Sequence changes in a minibinder against a bacterial peptidase M15A domain

An isoleucine on a helix of the target, a bacterial peptidase M15A C-terminal domain-containing protein, lay beneath the first helix of an 84-residue minibinder. The binder's second helix rested on a neighbouring surface bearing tyrosines. All structures were computed, and the effect of each mutation was inferred from the predicted interface rather than measured.

Target sequence: MLQVKIENFSKTEIACKCCGKINVSDKGLICLQAFRYYLNNKFKKNIRLNIESACRCIKHNKEEGGEKLSRHECETKKSDAFDLTSSDIDYRTIYQEAVACKLFSTVIRYDKKHFVHVDTRPRGNYGIEAWGWNK

Starting binder: NKAKLLFLAIKFVIMDFFESGGGPKELMKALNVFMSVLRGMKLSPETKKKFENMLNEMKELVKSSDDPEELKKRFERMFKEREQ

Co-folded model of the target and the binder:
Amino acid sequence: MLQVKIENFSKTEIACKCCGKINVSDKGLICLQAFRYYLNNKFKKNIRLNIESACRCIKHNKEEGGEKLSRHECETKKSDAFDLTSSDIDYRTIYQEAVACKLFSTVIRYDKKHFVHVDTRPRGNYGIEAWGWNK
Amino acid sequence: NKAKLLFLAIKFVIMDFFESGGGPKELMKALNVFMSVLRGMKLSPETKKKFENMLNEMKELVKSSDDPEELKKRFERMFKEREQ
């Protein structure tokens, strides 16, 4: 259940596509909304973000090839992961800005599927982990 | 409310850096990003000024202390006082 009102993102976008379960981190959602505001300032216009995937129940996570400890998995813990695209900016730009804005602790660029994964997992000694993935 | 959202985003990220052992350089970078986030929001000029003042106070705290544990406690007190 969301504790803070979040604009621009619907329950349908956040819910597991298999079963409709919503069990999402407030921290994750708040940081994602802050990312929208950061992008709006950076590009001086409203930048739309699409959530391609957020919550995944255990079954759906397995079907998507997700690891057991995936930050998308929402049945045993709150999900804080979002797979992002945009109608307004390229996925590589999403990656660059998600790394630069320091709001997320993990940022992964998917170069075949053309989306960016972000999450807020506990930070390591370097503050952010970021890489490209040929998937 | 947008103001509460921004306040919580600042709190989460700043405290996260303290818990990860992040130094004053990383804290300063995060504070500068939050100034950018603030500028991308549609908030009243009065509310924007309040957040600008808060972020500038945080920057001065980071510059003025060389004790990470004391700095963390000062940030915790600042967040508590403003949550009412």
């Amino acid at each position: 259940m969301l504790q803070v009102k979040i604009e621009n993102f619907s329950k349908t976008e956040i819910a597991c596509k298999c079963c409709g379960k919503i069990n999402v981190s407030d921290k994750g959602l708040i940081c994602l909304q802050a990312f929208r505001y950061y992008l709006n300032n950076k590009f001086k216009k409203n930048i739309r973000l699409n959530i391609e995937s957020a919550c995944r129940c255990i079954k759906h996570n397995k079907e998507e090839g997700g690891e057991k400890l995936s930050r998308h998995e929402c049945e045993t813990k709150k999900s804080d992961a979002f797979d992002l695209t945009s109608s307004d900016i390229d996925y590589r730009t999403i990656y660059q800005e998600a790394v630069a804005c320091k709001l997320f602790s993990t940022v992964i660029r998917y170069d075949k599927k053309h989306f960016v994964h972000v999450d807020t997992r506990p930070r390591g000694n370097y503050g952010i982990e970021a890489w490209g993935w040929n998937k | 409310n947008k103001a509460k959202l921004l306040f919580l985003a600042i709190k989460f990220v700043i405290m996260d850096f303290f818990e990860s052992g992040g130094g004053p350089k990383e804290l300063m970078k995060a504070l500068n990003v939050f100034m950018s986030v603030l500028r991308g929001m549609k908030l009243s000029p009065e509310t924007k000024k309040k957040f600008e003042n808060m972020l500038n106070e945080m920057k001065e705290l980071v510059k003025s202390s060389d004790d990470p544990e004391e700095l963390k406690k000062r940030f915790e007190r600042m967040f508590k006082e403003r949550e009412q």

Mutations refer to the binder. Each variant was built on the best design so far, the baseline, and compared with it.

The first variant combined K2Y, A9L, V13I and F17Q in helix 1. Lys2, Ala9 and Val13 only grazed the target, while Phe17 lay against its Arg123. Predicted binding was far worse than that of the baseline. No reliable complex emerged, leaving the cause unresolved.

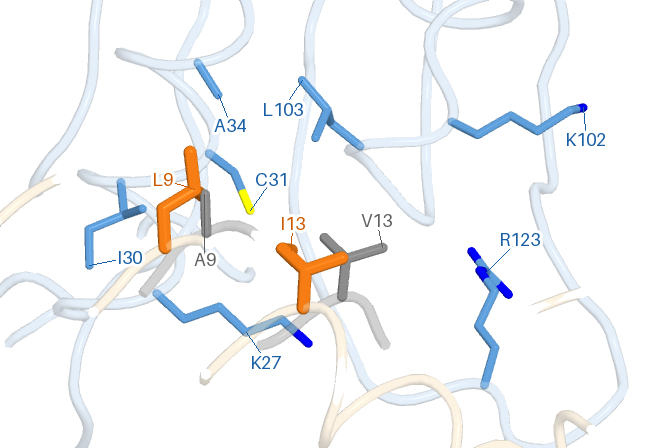
A9L and V13I near target Ile30, Cys31, Ala34 and Leu103, with old side chains gray, new ones orange and target residues blue. Each close-up shows one of several predicted models, with close polar atoms joined by dashes; the description keeps to bonds found in a majority of the models.

F12L, S36A and G40A altered both interface helices. Phe12 covered target Lys27 and Ile30, Ser36 hydrogen-bonded to target Asn41, and Gly40 made little contact. This variant ranked far lower for predicted binding and had no dependable pose. Losing the aromatic ring or the hydroxyl could have contributed.

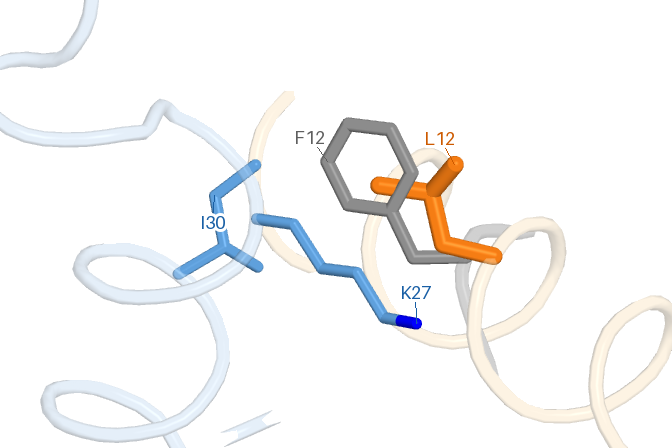
F12L beside target Lys27 and Ile30.

L5F, A9L and K29A came next. Leu5 touched target Val4, Ile30, Gln33 and Tyr37, Ala9 scarcely reached the surface, and Lys29 had no steady partner. Predicted affinity improved greatly, and all three were carried forward. Phe5 extended to target Ile6 and Ala34, Leu9 settled against Ile30, Cys31 and Ala34, and Ala29 met Lys102. Fuller hydrophobic packing and removal of a positive charge near that lysine probably outweighed the loss of binder Ser36's hydrogen bond. Individual contributions were not separable, and A9L had also appeared in a losing combination.

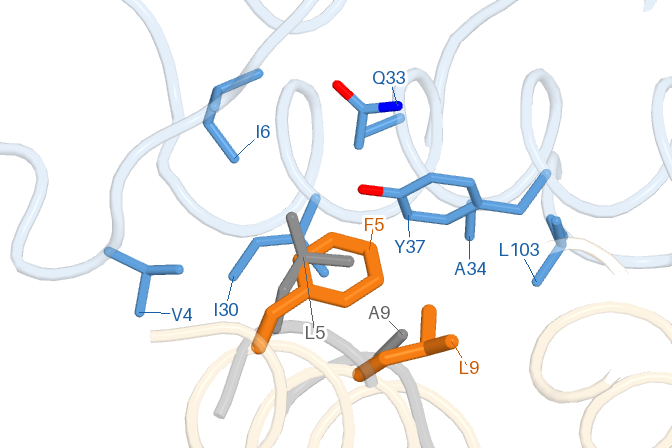
L5F and A9L against target Val4, Ile6, Ile30, Gln33, Ala34 and Tyr37.

V33S replaced a helix 2 valine that lay against target Cys101 and Leu103. Modelled binding was better, and this variant became the baseline. Ser33 hydrogen-bonded to the backbone of Cys101, and binder Phe34 regained an earlier contact with Leu103. The small hydroxyl side chain apparently satisfied a backbone group that valine could only cover.

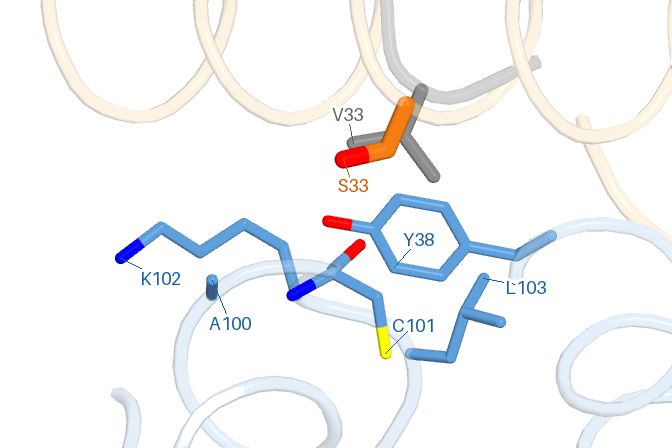
V33S beside target Tyr38, Cys101 and Leu103.

F5Y, L8A, F12L and S20D changed the three residues at positions 5, 8 and 12 over target Ile30, along with a loop serine touching target Arg123. The variant ranked far below the baseline in predicted binding. Tyr5 shifted to target Val4 and the backbone of Lys5, Ala8 moved to Leu2, and Leu12 hardly reached Ile30. Asp20 gained a salt bridge and a backbone hydrogen bond with Arg123, which seemingly could not offset the uncovering of Ile30.

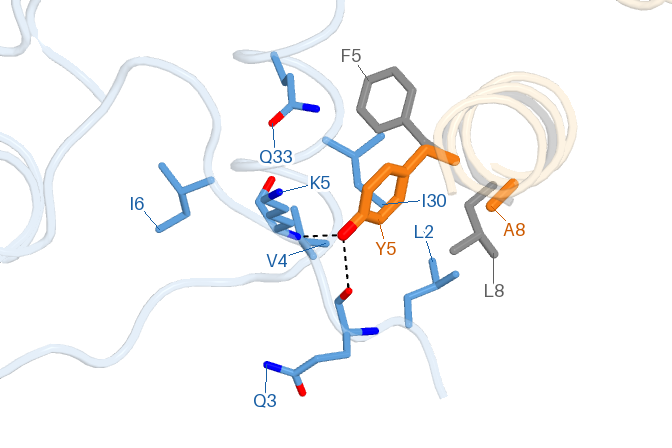
F5Y and L8A near target Leu2, Val4, Lys5 and Ile30.

S36A, G40A and M78L were combined. Ser36 now rested on target Tyr38, Gly40 skimmed target Tyr37 and Asn41, and Met78 in helix 4 made no steady contact. Expected affinity was essentially conserved, and the baseline stood. Ala36 touched Tyr38 and Asn41, Ala40 touched Tyr37 and Asn41, and Leu78 stayed clear. This edge apparently tolerated alanine without rewarding it.

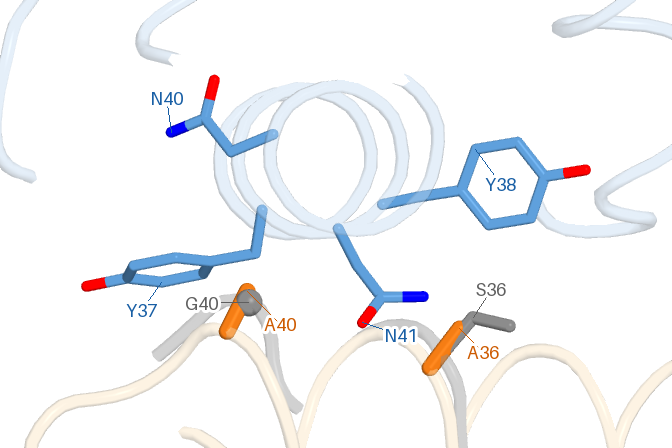
S36A and G40A along target Tyr37, Tyr38 and Asn41.

Another variant carried F12Q, S20A, A29E and G40A. Phe12 covered target Lys27 and Ile30, Ser20 touched Arg123, Ala29 touched Lys102, and Gly40 was peripheral. Computed binding was much worse. Gln12 hydrogen-bonded to the Lys27 backbone but left Ile30, Glu29 formed a salt bridge with Lys102, and both new alanines made packing contacts. Again, polar gains may have been poor compensation for lost hydrophobic cover.

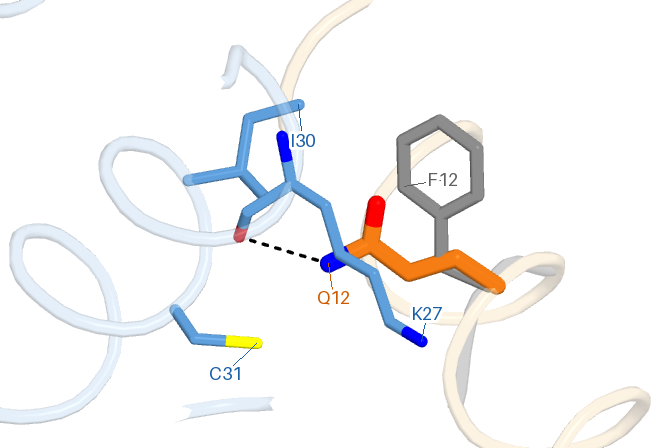
F12Q near target Lys27, Ile30 and Cys31.

F5L, L9F, D16P and S33H replaced the pair packed around target Ile30 and Ala34, the aspartate paired with Lys27, and the serine bonded to Cys101. This variant ranked far lower in the prediction. The binder adopted a different pose, with Phe9 where Phe5 had been, Leu5 toward target Asp26, Pro16 against Tyr38 and Leu103, and His33 bonded to Tyr37. Redistributed bulk and a helix-disrupting proline were plausible causes.

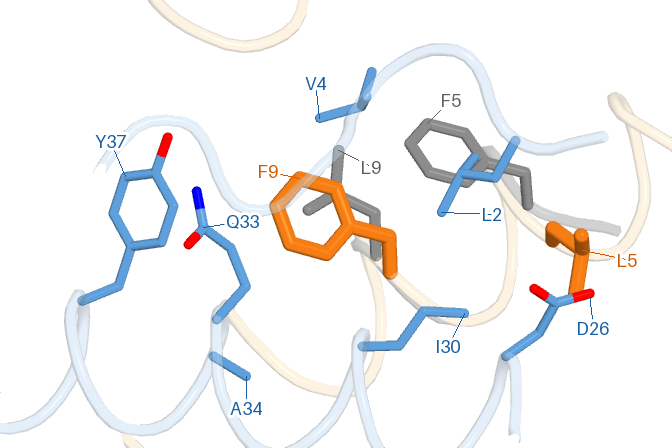
F5L and L9F near target Val4, Asp26, Ile30 and Tyr37, with the old binder laid onto the new pose.

L9Y was introduced with R39T, G40S and M41W. Leu9 sat against target Ile30, Cys31 and Ala34, Arg39 against Asn41, and Met41 against Tyr37, while Gly40 made little contact. Predicted affinity was severely compromised. No trustworthy pose was found, so crowding by the new rings remained a conjecture.

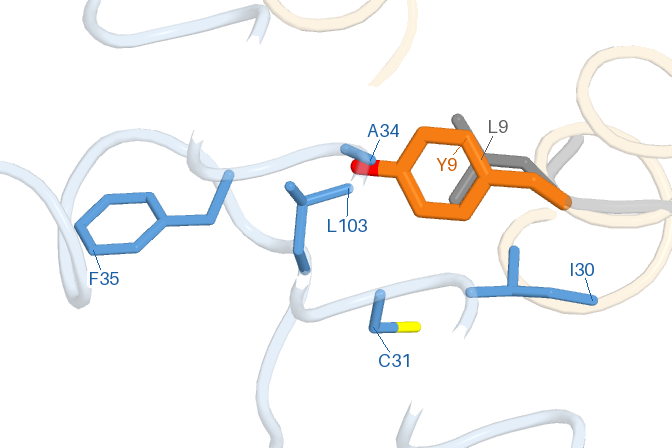
L9Y near target Ile30, Cys31, Ala34 and Leu103, with the variant laid onto the earlier design's pose.

L9I, E26D and A30L changed the same leucine and two helix 2 residues that only brushed the target, at Tyr126 and Lys102 respectively. Modelled binding was far worse. Asp26 formed a salt bridge with Lys102 and Leu30 packed against it, but Ile9 missed target Cys31. Binder Phe5 also lost Ala34, and Leu8 lost Ile30. Isoleucine's branching near the backbone, or the added bulk in helix 2, may have unseated helix 1.

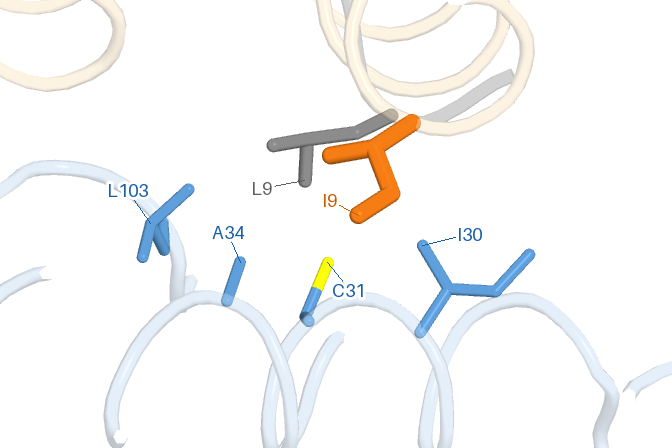
L9I beside target Ile30, Cys31 and Ala34.

F12Y, D16Q and R39M altered the ring over target Lys27 and Ile30, the salt bridge to Lys27, and the contact with Asn41. The variant ranked about equally for predicted binding and was not adopted. Tyr12 and Met39 kept their predecessors' contacts, while Gln16 hydrogen-bonded to Lys27 and the backbone of target Arg121. A similar ring and substitute hydrogen bonds appeared sufficient.

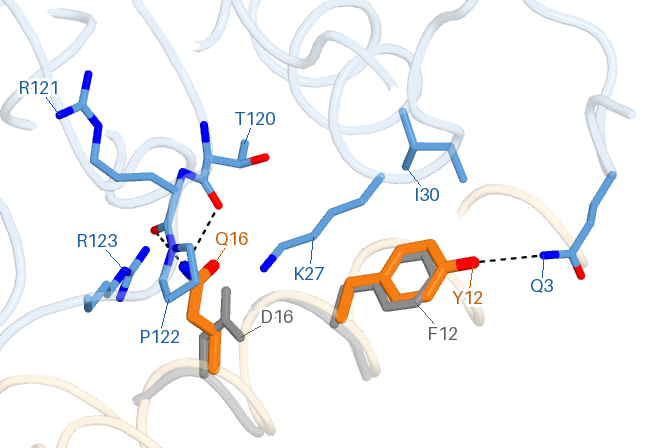
D16Q and F12Y near target Lys27, Ile30 and Arg121.

K4V, D16Y and V37L followed. Lys4 grazed target Leu2, Asp16 paired with Lys27, and binder Val37 nestled among target Ala34, Tyr37 and Tyr38. Expected affinity fell sharply, and the binder could not be placed reliably. The larger side chains at 16 or 37 may not have fitted.

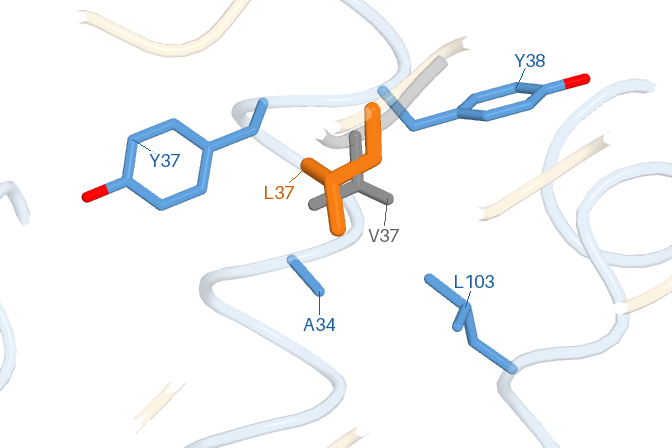
V37L among target Ala34, Tyr37 and Tyr38, with the variant laid onto the earlier design's pose.

V37D changed only that valine in the tyrosine-lined hollow. Predicted binding was much worse, with no settled pose. Because aspartate is close to valine in size, the likely cost was burying a charge in place of a hydrophobic group.

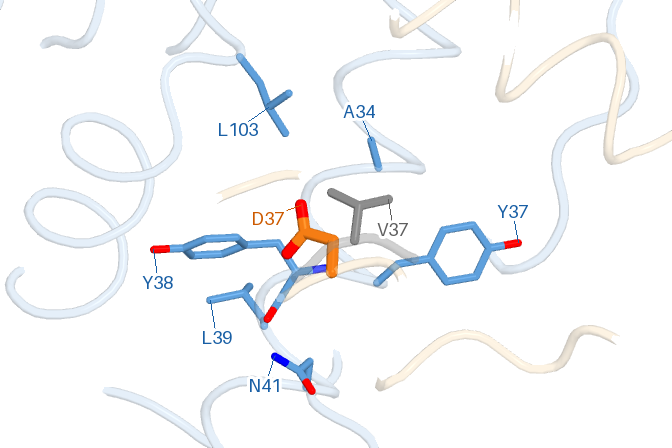
V37D among target Ala34, Tyr37 and Tyr38, with the variant laid onto the earlier design's pose.

K4R, L9Y and S20G replaced the lysine near target Leu2, the leucine on Ile30, Cys31 and Ala34, and the serine on Arg123. This variant ranked far lower for computed binding. Arg4 and Gly20 made little or no contact, and Tyr9 exchanged target Ala34 for Leu103. Binder Phe5 lost Ala34 and Leu8 lost Ile30, as in the L9I variant, suggesting that position 9 influenced how its neighbours sat.

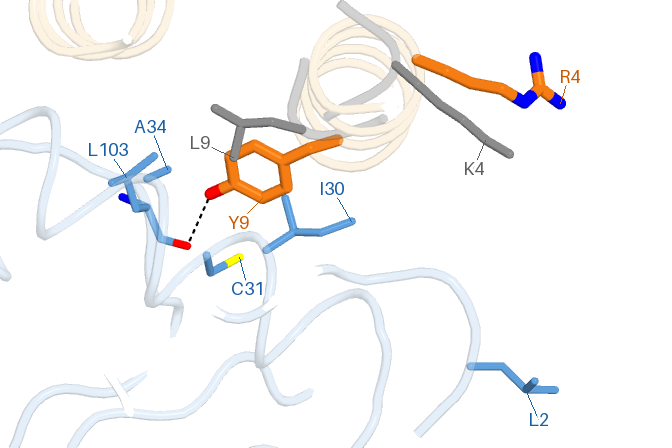
L9Y and K4R near target Leu2, Ile30, Cys31 and Leu103.

K2R, K4T, L8F and F12W changed two lysines that skimmed target Glu7 and Leu2, and two hydrophobic residues on Ile30. Modelled affinity was greatly compromised. Arg2 gained a salt bridge to Glu7 and Trp12 spread to target Asp26, but Thr4 and Phe8 had no steady partners. The larger rings may have fitted poorly together, though the contacts did not fully explain the drop.

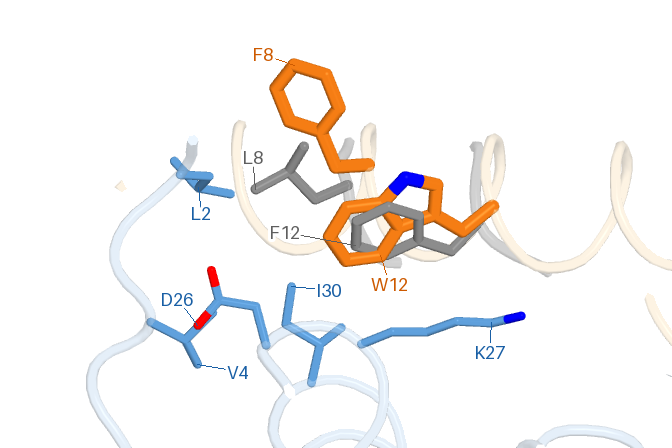
F12W and L8F near target Asp26, Lys27 and Ile30.

F5V, L9V and G40M altered the pair around target Ile30 and Ala34 and the glycine near Asn41. Predicted binding was far worse, and no credible complex formed. The valines were probably too short to fill the hydrophobic patch, although Met40 could also have interfered.

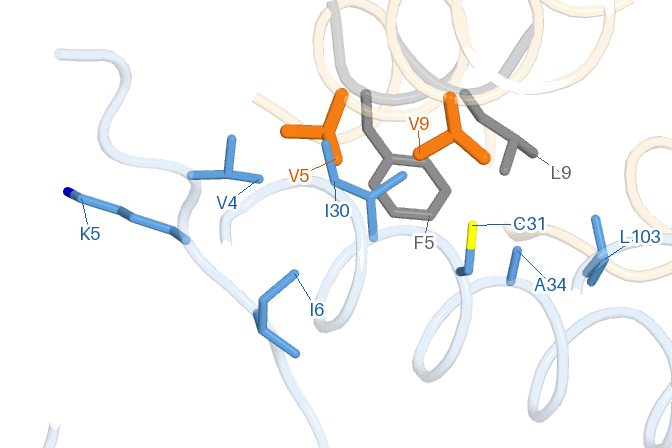
F5V and L9V near target Val4, Ile30, Cys31 and Ala34, with the variant laid onto the earlier design's pose.

G40A was tested alone, at the glycine skimming target Tyr37 and Asn41. It ranked about level in predicted binding and was not retained. Ala40 packed against both residues, and binder Ser36 reached Asn41. These contacts seemed to add little, and G40A was therefore an unlikely cause of the earlier losses that included it.

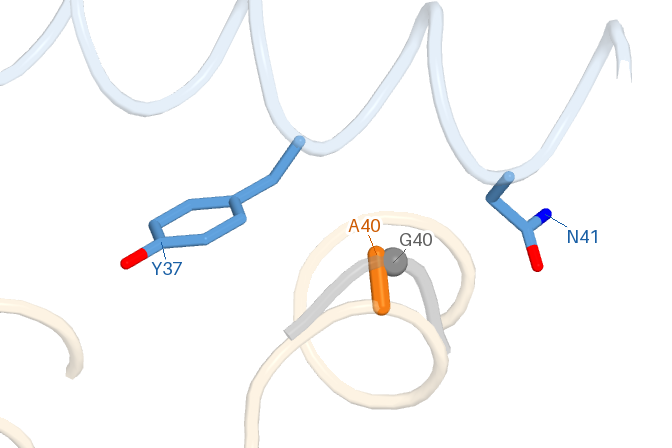
G40A beside target Tyr37 and Asn41.

K4R, S20G, S36A and R39N were combined. Lys4 grazed target Leu2, while Ser20, Ser36 and Arg39 touched target Arg123, Tyr38 and Asn41 respectively. Expected affinity improved, and all four were kept. Ala36 stayed on Tyr38, and the other new residues made only faint contact. However, binder Gly21 gained a backbone-to-backbone hydrogen bond with target Gly124, and Asp16 packed against Arg123. Glycine at 20 may have let the loop settle, but no mutation was isolated, and K4R and S20G had brought no such bond alongside L9Y.

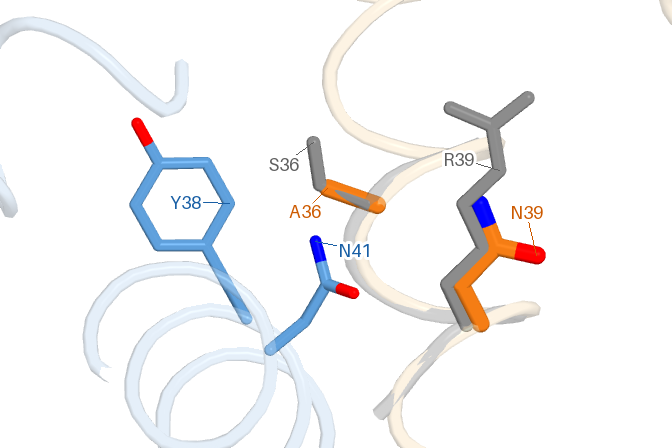
S36A and R39N beside target Tyr38 and Asn41.

The best design overall carried K4R, L5F, A9L, S20G, K29A, V33S, S36A and R39N. Its interface was confidently modelled, and its predicted binding was far better than at the start.

Final binder: NKARFLFLLIKFVIMDFFEGGGGPKELMAALNSFMAVLNGMKLSPETKKKFENMLNEMKELVKSSDDPEELKKRFERMFKEREQ

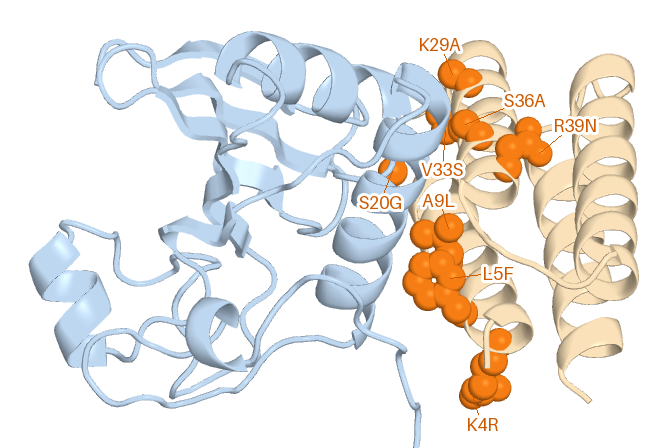
The final complex, with the target pale blue, the binder pale orange and side chains differing from the start shown as orange spheres.

The predictions favored close hydrophobic cover of target Ile30 and Ala34, supplied by phenylalanine at binder position 5, leucines at 8 and 9, and phenylalanine or tyrosine at 12. They also favored valine at 37 against the target tyrosines and serine at 33 bonded to the Cys101 backbone, the two preferences supported by single mutations. Position 16 accepted aspartate or glutamine facing target Lys27, and small residues suited 29 and 36, as did a flexible loop near target Gly124 in the best design. The changes to avoid were a charge at 37 and, on the evidence of combined mutations, smaller or bulkier side chains at 5, 8, 9 and 12, or peripheral salt bridges gained at the expense of that central packing.